# Changing a minibinder's interface with TnsA endonuclease

The target is TnsA endonuclease: MKMNTIIWWESQIERDYIYLLEIDKSVLAYQGQPFRITYSDNGILRTYTPDFWVTRPDKQQVVEVKPVSKINSPENLNLFRHIHILCQQQGREFVVVTDTMIRIQPKLNVIRIWGNEIRA

The starting minibinder is: SRAELVRAAERVIARLEALIDIEIRAGAGAMSLSRIRDETSSPDVKRSAEAGIAELERIARDADRAEVPLFDELGRIVDAVRQ

Predicted structure:
Amino acid sequence: MKMNTIIWWESQIERDYIYLLEIDKSVLAYQGQPFRITYSDNGILRTYTPDFWVTRPDKQQVVEVKPVSKINSPENLNLFRHIHILCQQQGREFVVVTDTMIRIQPKLNVIRIWGNEIRA
Amino acid sequence: SRAELVRAAERVIARLEALIDIEIRAGAGAMSLSRIRDETSSPDVKRSAEAGIAELERIARDADRAEVPLFDELGRIVDAVRQ
């Protein structure tokens, strides 16, 4: 178990993402709702708590998990822009992961691995 | 023969890739419609966008379901190739 704390998933999508983190050999550790980020939005202070913080050998990722149907809202695009800048300033990568990516990536992995084995 | 198993696997993989492409395209469509839903002031346009999102989500679920037996078949072919 790579989980640093007890994680309360709020939806099926977050649970599915946790499983992907657990099987990814390049993931050293991850933490759900790791910390609050305060940022200034035109002089107004706002707070944001990422869904996950993921540690890999050569980088740390601040991860937001969002359904594709919500990713392009004006509120989310504004949030993502601010958080991306702050993460970049701290040498961290900001990643938005969608339900489509979470559902599809394991399938692509199996096809690649099994396809390579069949063709070998 | 191994050659026959490889050909069978390639056909299954092609079918899987087509279904996965449907899921990807359905997700992109739902994303586009969600922007319309969120930006419109028209109740009729909002309802139409919501219906379209629901239909695209159903299409993706149906593709996902159809993939299950194909992944099972591919696994059996892989097992046969290993022997």

All structures and binding changes here are computational predictions, and none is confirmed by measurement.

## Around the target's Lys107 and Ile118

What is the predicted binding outcome of the binder changes V6P, A30G and D64E?

Result: No meaningful shift, so the starting design remains the incumbent, the best so far and the base for each variant. The binder's Asp64 forms a salt bridge with target Lys107, whereas the longer Glu64 only grazes it. Binder Pro6 rests on target Ile118 as valine does, and Gly30 gives up a faint contact with target Ser69. The Lys107 bridge from position 64 appears dispensable here.

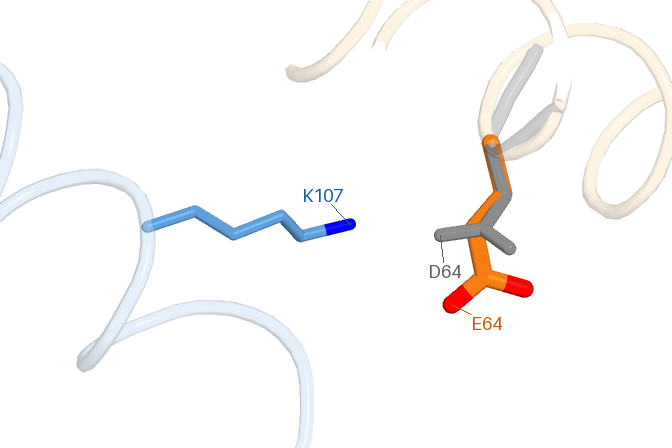
D64E beside target Lys107, with the old binder laid onto the new pose, the old side chain gray, the new one orange and the target blue. Here and below, any dashes link polar atoms that lie close in one sampled model; some don't hold up in repeat predictions, and the text doesn't count them.

Should I prioritize F71Y with V78R when choosing which binders to make?

Result: No particular reason; predicted binding is about the same. Binder Tyr71 keeps phenylalanine's packing against target Lys107, Val110 and Ile111, and adds a hydrogen bond to the Lys107 backbone. Binder Arg78 lies against target Trp114 and Ile118, suggesting that its long carbon chain can stand in for valine.

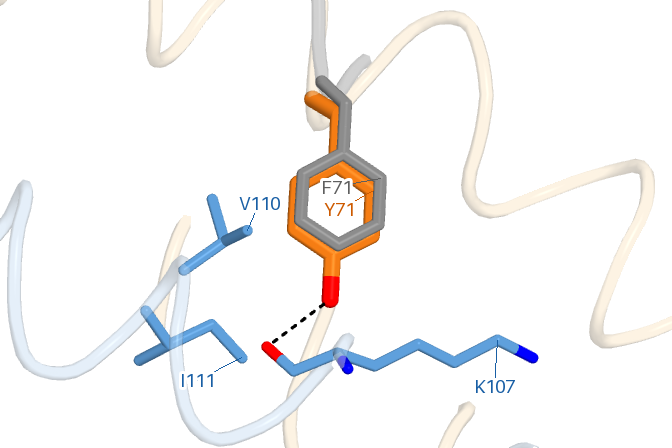
F71Y with target Lys107, Val110 and Ile111.

Should A9G, D64Y and V78R together be considered a gain-of-binding variant?

Result: No, the predicted effect is neutral. Binder Gly9 loses alanine's contact with target Ile118, and Tyr64 cannot form aspartate's salt bridge with target Lys107. Binder Arg78 pairs with target Glu117, but binder Arg82 stops doing so, which looks like a simple exchange of partners.

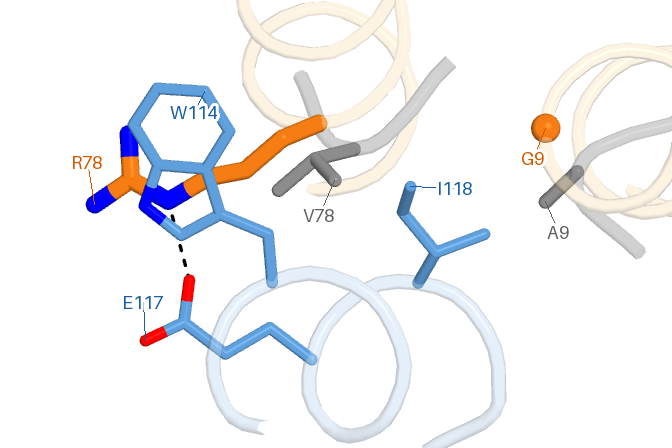
V78R and A9G with target Trp114, Glu117 and Ile118.

What happens to binding with L16G, R35N and F71N?

Result: A large predicted reduction, with no reliable model of the complex. In the incumbent, binder Leu16 and Phe71 both cover target Ile111, while binder Arg35 hardly reaches target Asn72. Replacing two large hydrophobic side chains with glycine and a small polar amide is the likely cause, though no change is tested alone.

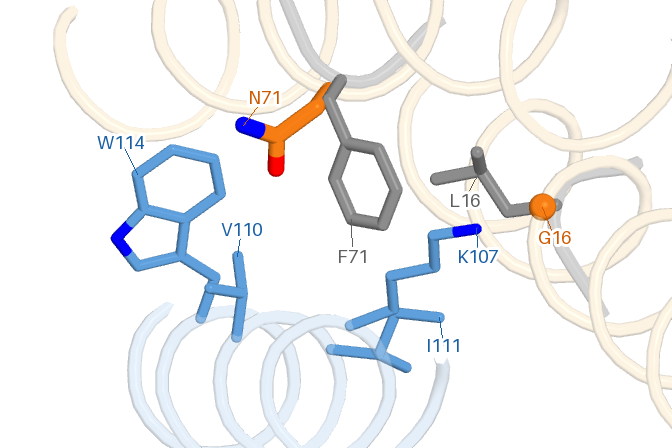
F71N and L16G laid onto the earlier design's pose, with target Lys107, Val110, Ile111 and Trp114.

Should I prioritize D64Y with F71Y?

Result: No, deprioritize it; predicted binding falls sharply, and the binder cannot be placed with confidence. The incumbent's Asp64 and Phe71 both engage target Lys107, so altering both may unsettle that region. Each tyrosine is tolerated in an earlier variant, however, and the contacts do not explain why the pair fares so differently.

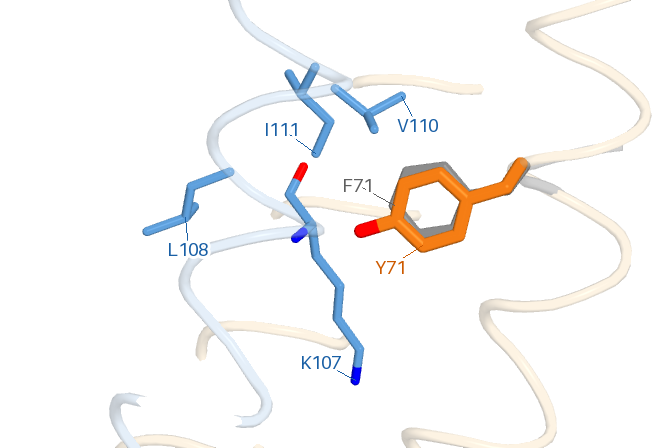
F71Y laid onto the earlier design's pose, with target Lys107, Leu108, Val110 and Ile111.

## Along the binder's first helix

Should A9G with D38N be considered a gain-of-binding variant?

Result: No, binding is expected to stay level. Binder Gly9 retains only a trace of alanine's contact with target Ile118, while binder Ile77 and Val81 now meet that residue, perhaps compensating. Binder Asp38 just brushes target Ser73, and its replacement settles against target Pro74, with no net benefit to the variant.

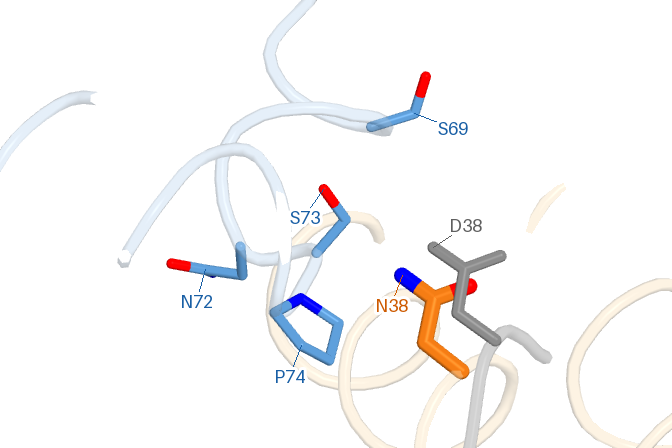
D38N with target Ser69, Asn72, Ser73 and Pro74.

What is the binding outcome of R2T with G27S?

Result: No meaningful shift is predicted. Binder Arg2 hydrogen-bonds to the backbone of target Ile118 and Ala120, whereas the shorter threonine finds no lasting partner. Binder Ser27 sits against target Thr100, which glycine scarcely reaches. Either the effects cancel or neither contact matters much.

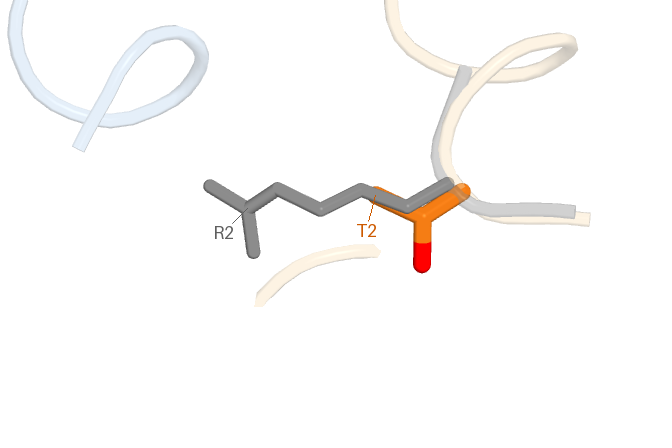
R2T with the old binder laid onto the new pose and no target residue near enough to draw.

Should I prioritize A9Q with E17R?

Result: No, deprioritize it; computed binding falls. Binder Gln9 keeps alanine's contact with target Ile118 and adds a hydrogen bond to the target's Trp114 backbone. Binder Arg17 meets target Ile111 more fully than glutamate does. Elsewhere, though, binder Val78 leaves target Ile118, and binder Arg2 and Ser34 also lose contacts. The larger side chains may gain locally at the expense of the overall fit.

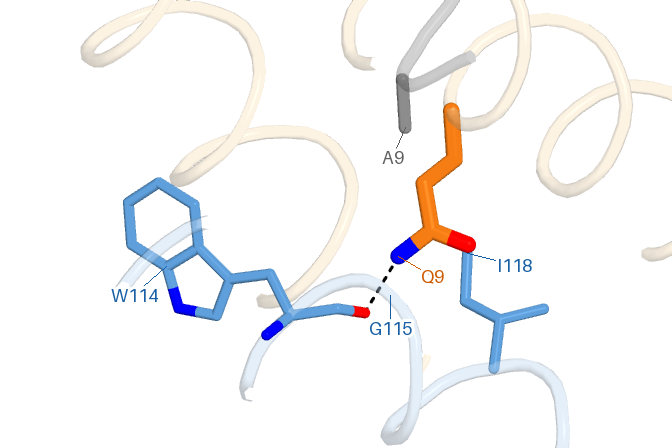
A9Q with target Trp114, Gly115 and Ile118.

Does E10D with V78R count as a gain-of-binding variant?

Result: No, modelled binding is essentially unchanged. Binder Asp10 preserves glutamate's salt bridge with target Arg119 despite its shorter reach. Binder Arg78 keeps valine's contacts with target Trp114 and Ile118 and extends to Glu117. Both replacements seem to do much the same job as the originals.

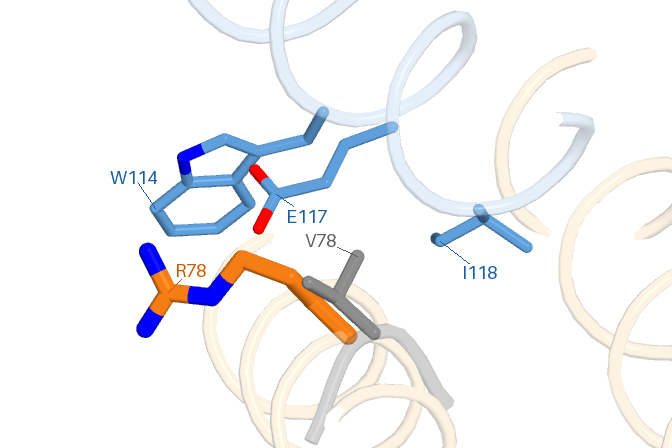
V78R with target Trp114, Glu117 and Ile118.

## The target's Arg103, Ile104 and Lys107

What is the binding outcome of E10V with E23D?

Result: No meaningful shift in the prediction. The uncharged binder Val10 gives up the salt bridge with target Arg119. Binder Asp23 keeps glutamate's bridges to target Arg103 and Lys107 and also nestles against Ile104, while binder Asp64 gains a bridge to target Arg103. A loss at one site may offset a gain at the other.

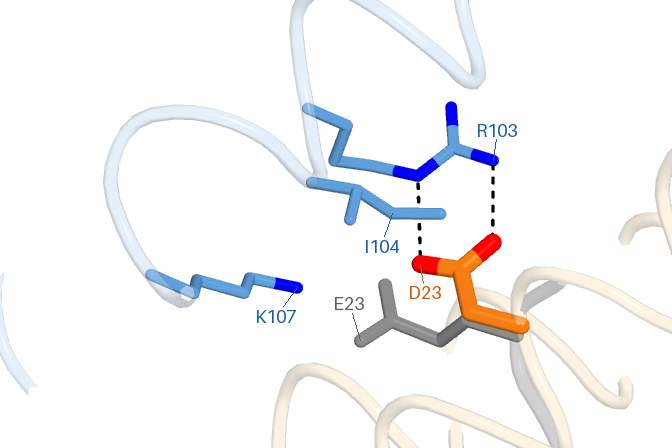
E23D with target Arg103, Ile104 and Lys107.

Should I prioritize E23D, I24G and F71Y together?

Result: No, deprioritize them; binding is predicted to fall. Binder Asp23 keeps both salt bridges, but Gly24 loses most of isoleucine's contact with target Ile104. Binder Tyr71 bonds to the backbone of target Lys107 and slips off Ile111. Since E23D and F71Y each appear in neutral variants, the missing isoleucine is a plausible cause, though an unproven one.

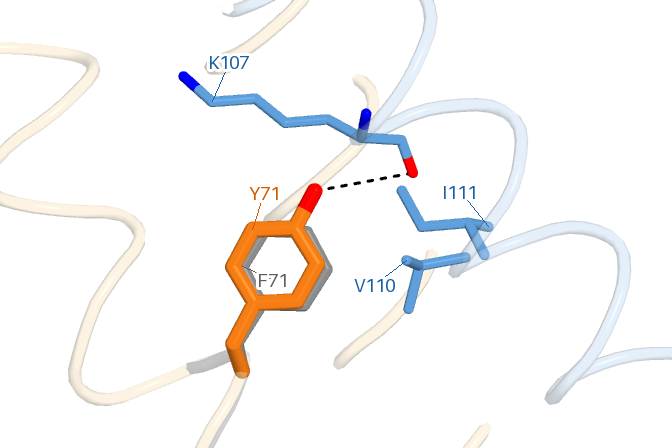
F71Y with target Lys107, Val110 and Ile111, the old binder laid onto the new pose.

Should R37L, E67Y and V78W be considered a gain-of-binding variant?

Result: No, it loses heavily in predicted binding, and no trustworthy bound arrangement emerges. Leucine cannot supply binder Arg37's hydrogen bond to the backbone of target Ser69, and tyrosine cannot supply binder Glu67's salt bridge with target Lys107. Tryptophan may also be too bulky where binder Val78 meets target Trp114 and Ile118. Any of these could contribute.

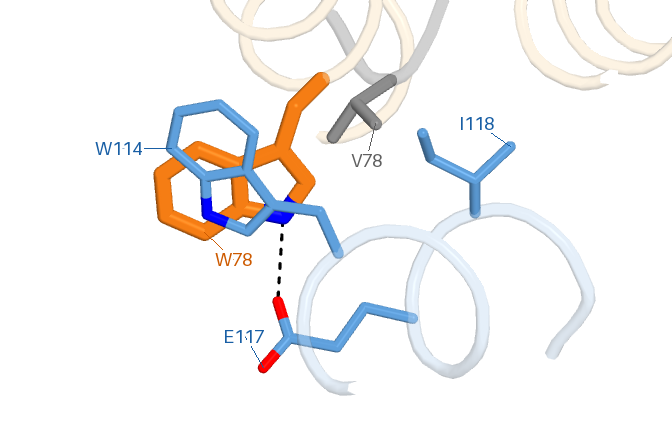
V78W with target Trp114, Glu117 and Ile118.

What happens to binding with V6I, I20F and E67M?

Result: A large predicted reduction, leaving the binder's placement uncertain. The incumbent's Ile20 fits against target Lys107 and Leu108, where a rigid ring might crowd the surface. Methionine removes the charge that binder Glu67 offers target Lys107. V6I, beside target Ile118, is chemically the mildest change, but the effects cannot be separated.

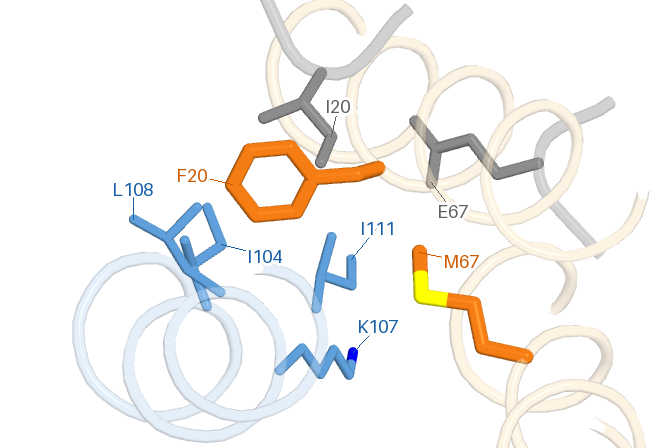
I20F and E67M with target Ile104, Lys107, Leu108 and Ile111.

Should I prioritize E23D with D38G?

Result: Yes, prioritize it; predicted binding rises, and both changes carry forward in the new incumbent. Binder Asp23 again retains the bridges to target Arg103 and Lys107 while adding packing against Ile104. Binder position 38 merely trades a glancing contact with target Ser73 for one with Pro74. The shorter acid may fit this patch better, but earlier variants containing it show no gain, so D38G may matter too.

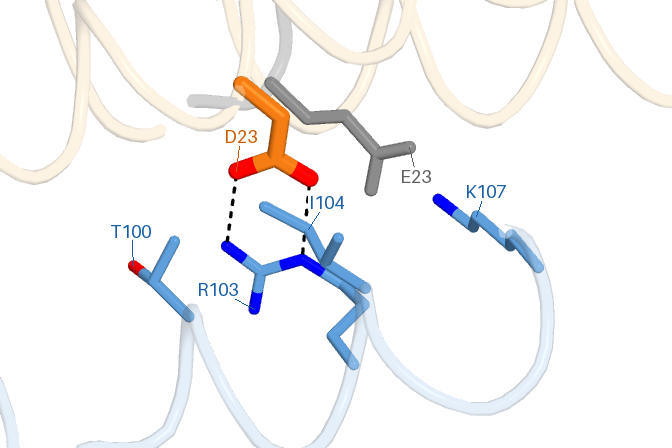
E23D with target Thr100, Arg103, Ile104 and Lys107.

## The binder's second helix and its neighbors

Should I24M with D64Y be considered a gain-of-binding variant?

Result: No, computed binding drops far below the new incumbent's, with no dependable pose. In that incumbent, binder Asp64 bridges both Arg103 and Lys107 of the target, and tyrosine removes its charge. Flexible methionine also replaces the branched binder Ile24, which meets target Ile104 in the starting design. Disturbing charge pairing and packing together may be too much.

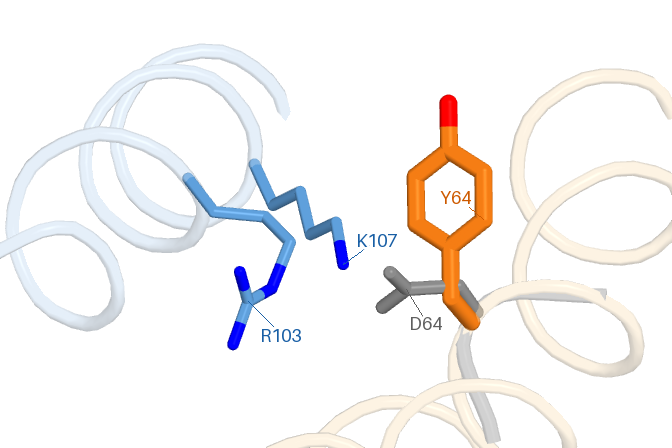
D64Y laid onto the earlier design's pose, with target Arg103 and Lys107.

What is the binding outcome of D64Y with F71Y on this incumbent?

Result: A large predicted reduction, again without a convincing complex. The variant removes binder Asp64's salt bridges and adds a polar hydroxyl to the ring of binder Phe71, near hydrophobic target residues. Whatever the cause, E23D and D38G do not rescue this pair.

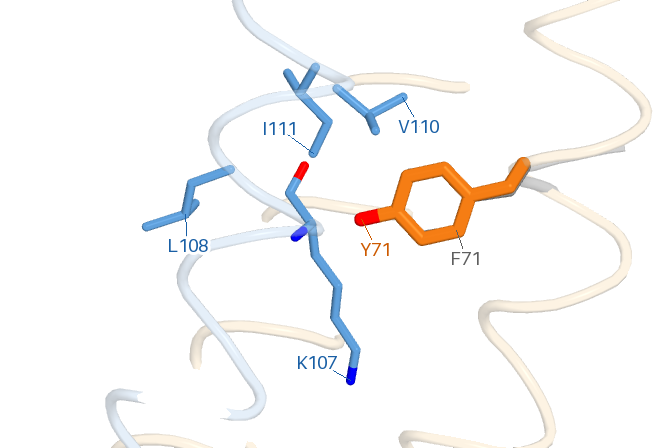
F71Y overlaid on the earlier design's pose, beside target Lys107, Leu108, Val110 and Ile111.

Should I prioritize A9G, A30K and D64Y together?

Result: Yes, prioritize them; predicted binding rises greatly, and all three join the incumbent. Binder Lys30 keeps alanine's contact with target Val68 and adds a salt bridge to target Asp99, despite approaching the positively charged Arg103. Binder Tyr64 exchanges aspartate's salt bridges for packing against target Arg103 and a hydrogen bond to target Asp16. Binder Gly9 gives up target Ile118, while binder Glu10 and Ile13 newly engage target Trp114.

Removing alanine's methyl group may make room around that tryptophan. A9G and D64Y also occur together in an earlier neutral variant, which points toward a role for A30K, but the designs differ elsewhere too, so the credit stays with the combination.

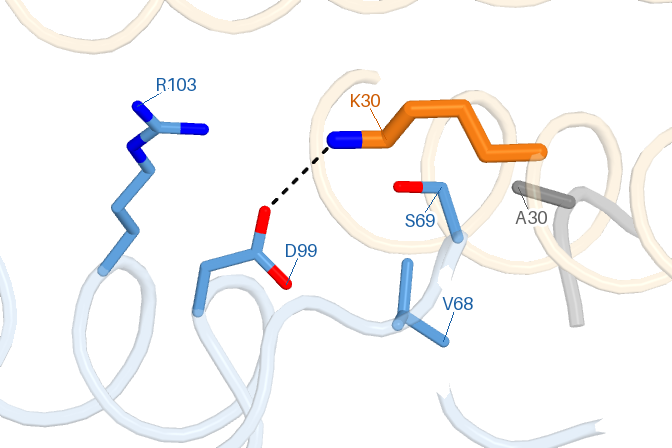
A30K with target Val68, Ser69, Asp99 and Arg103.

Does I24M with V78R count as a gain-of-binding variant?

Result: No, a large loss of binding is predicted. Binder Met24 presses on target Ile104, which the incumbent's isoleucine only skims. Binder Arg78 keeps valine's contact with target Trp114, reaches Ile118 and forms a salt bridge with Glu117. Yet binder Glu10 and Ile13 both lose their hold on target Trp114, which may outweigh the additions. The earlier designs that tolerate V78R do not have that hold to lose.

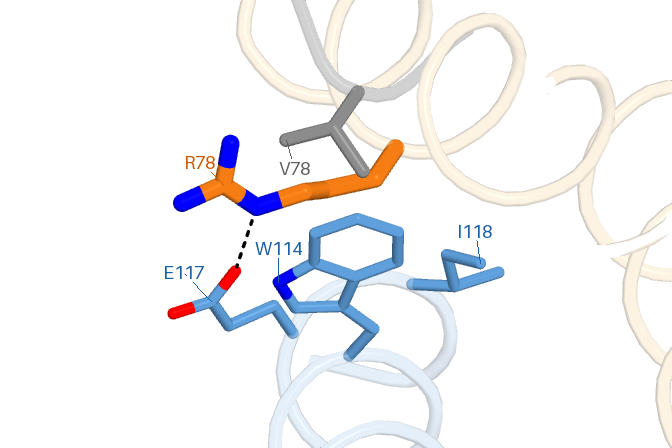
V78R beside target Trp114, Glu117 and Ile118.

What is the binding outcome of E17R, Y64H and E67A?

Result: A large predicted reduction, with no bound geometry that can be trusted. Alanine removes binder Glu67's salt bridge with target Lys107, and histidine may be too short to reproduce binder Tyr64's hydrogen bond to target Asp16. Binder Glu17 has little contact with target Ile111 to lose, although E17R also appears in an earlier variant predicted to bind less well.

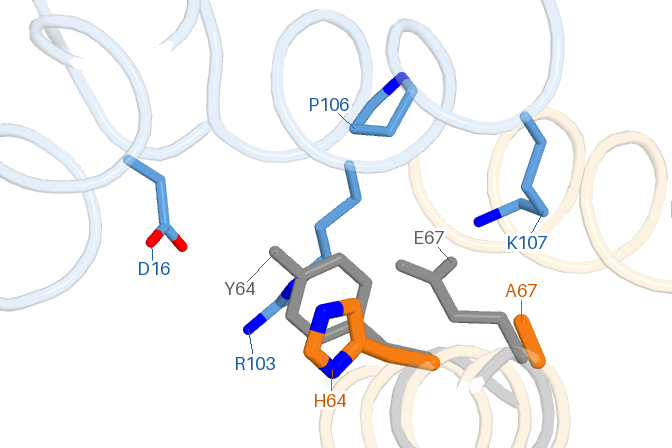
Y64H and E67A laid onto the earlier design's pose, with target Asp16, Arg103, Pro106 and Lys107.

## The whole interface

The best design overall carries A9G, E23D, A30K, D38G and D64Y. It is predicted to bind far better than the starting design, and its interface is modelled with confidence.

Its sequence is: SRAELVRAGERVIARLEALIDIDIRAGAGKMSLSRIRGETSSPDVKRSAEAGIAELERIARDAYRAEVPLFDELGRIVDAVRQ

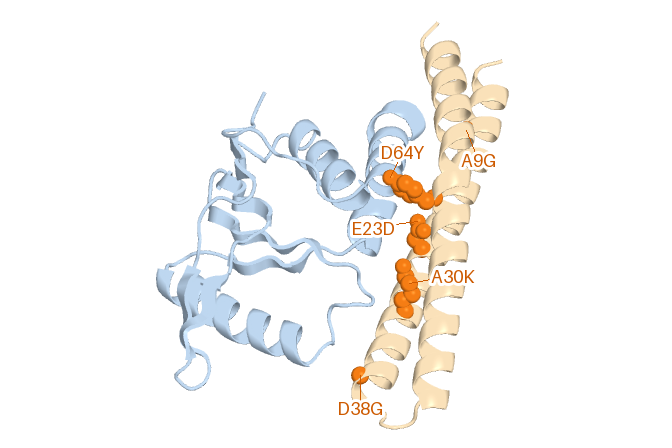
The final complex, with the target pale blue, the binder pale orange and the side chains that differ from the start as orange spheres.

The predictions favor a binder that surrounds target Lys107 with both acids and hydrophobic side chains. Binder Asp23 and Glu67 pair with its charge, while binder Leu16, Leu19, Ile20 and Phe71 pack around it. They also favor enclosing target Trp114, using a hydrogen bond from binder Glu10 and the nonpolar side chains of binder Ile13, Leu74, Ile77 and Val78.

The largest predicted gain comes from three binder residues introduced as a set: glycine at 9, a lysine at 30 that reaches target Asp99, and a tyrosine at 64 that meets target Arg103 and Asp16. That tyrosine depends on its setting, since the other variants introducing it are neutral or far worse.

The predictions argue against replacing binder Glu67 with an uncharged residue, exchanging Ile24 for glycine or methionine, stripping Leu16 and Phe71 of their hydrophobic bulk, or pairing tyrosines at 64 and 71. Each warning rests on variants with several changes. Arginine at binder position 78 brings no predicted gain in any combination tried, so valine remains the supported choice there.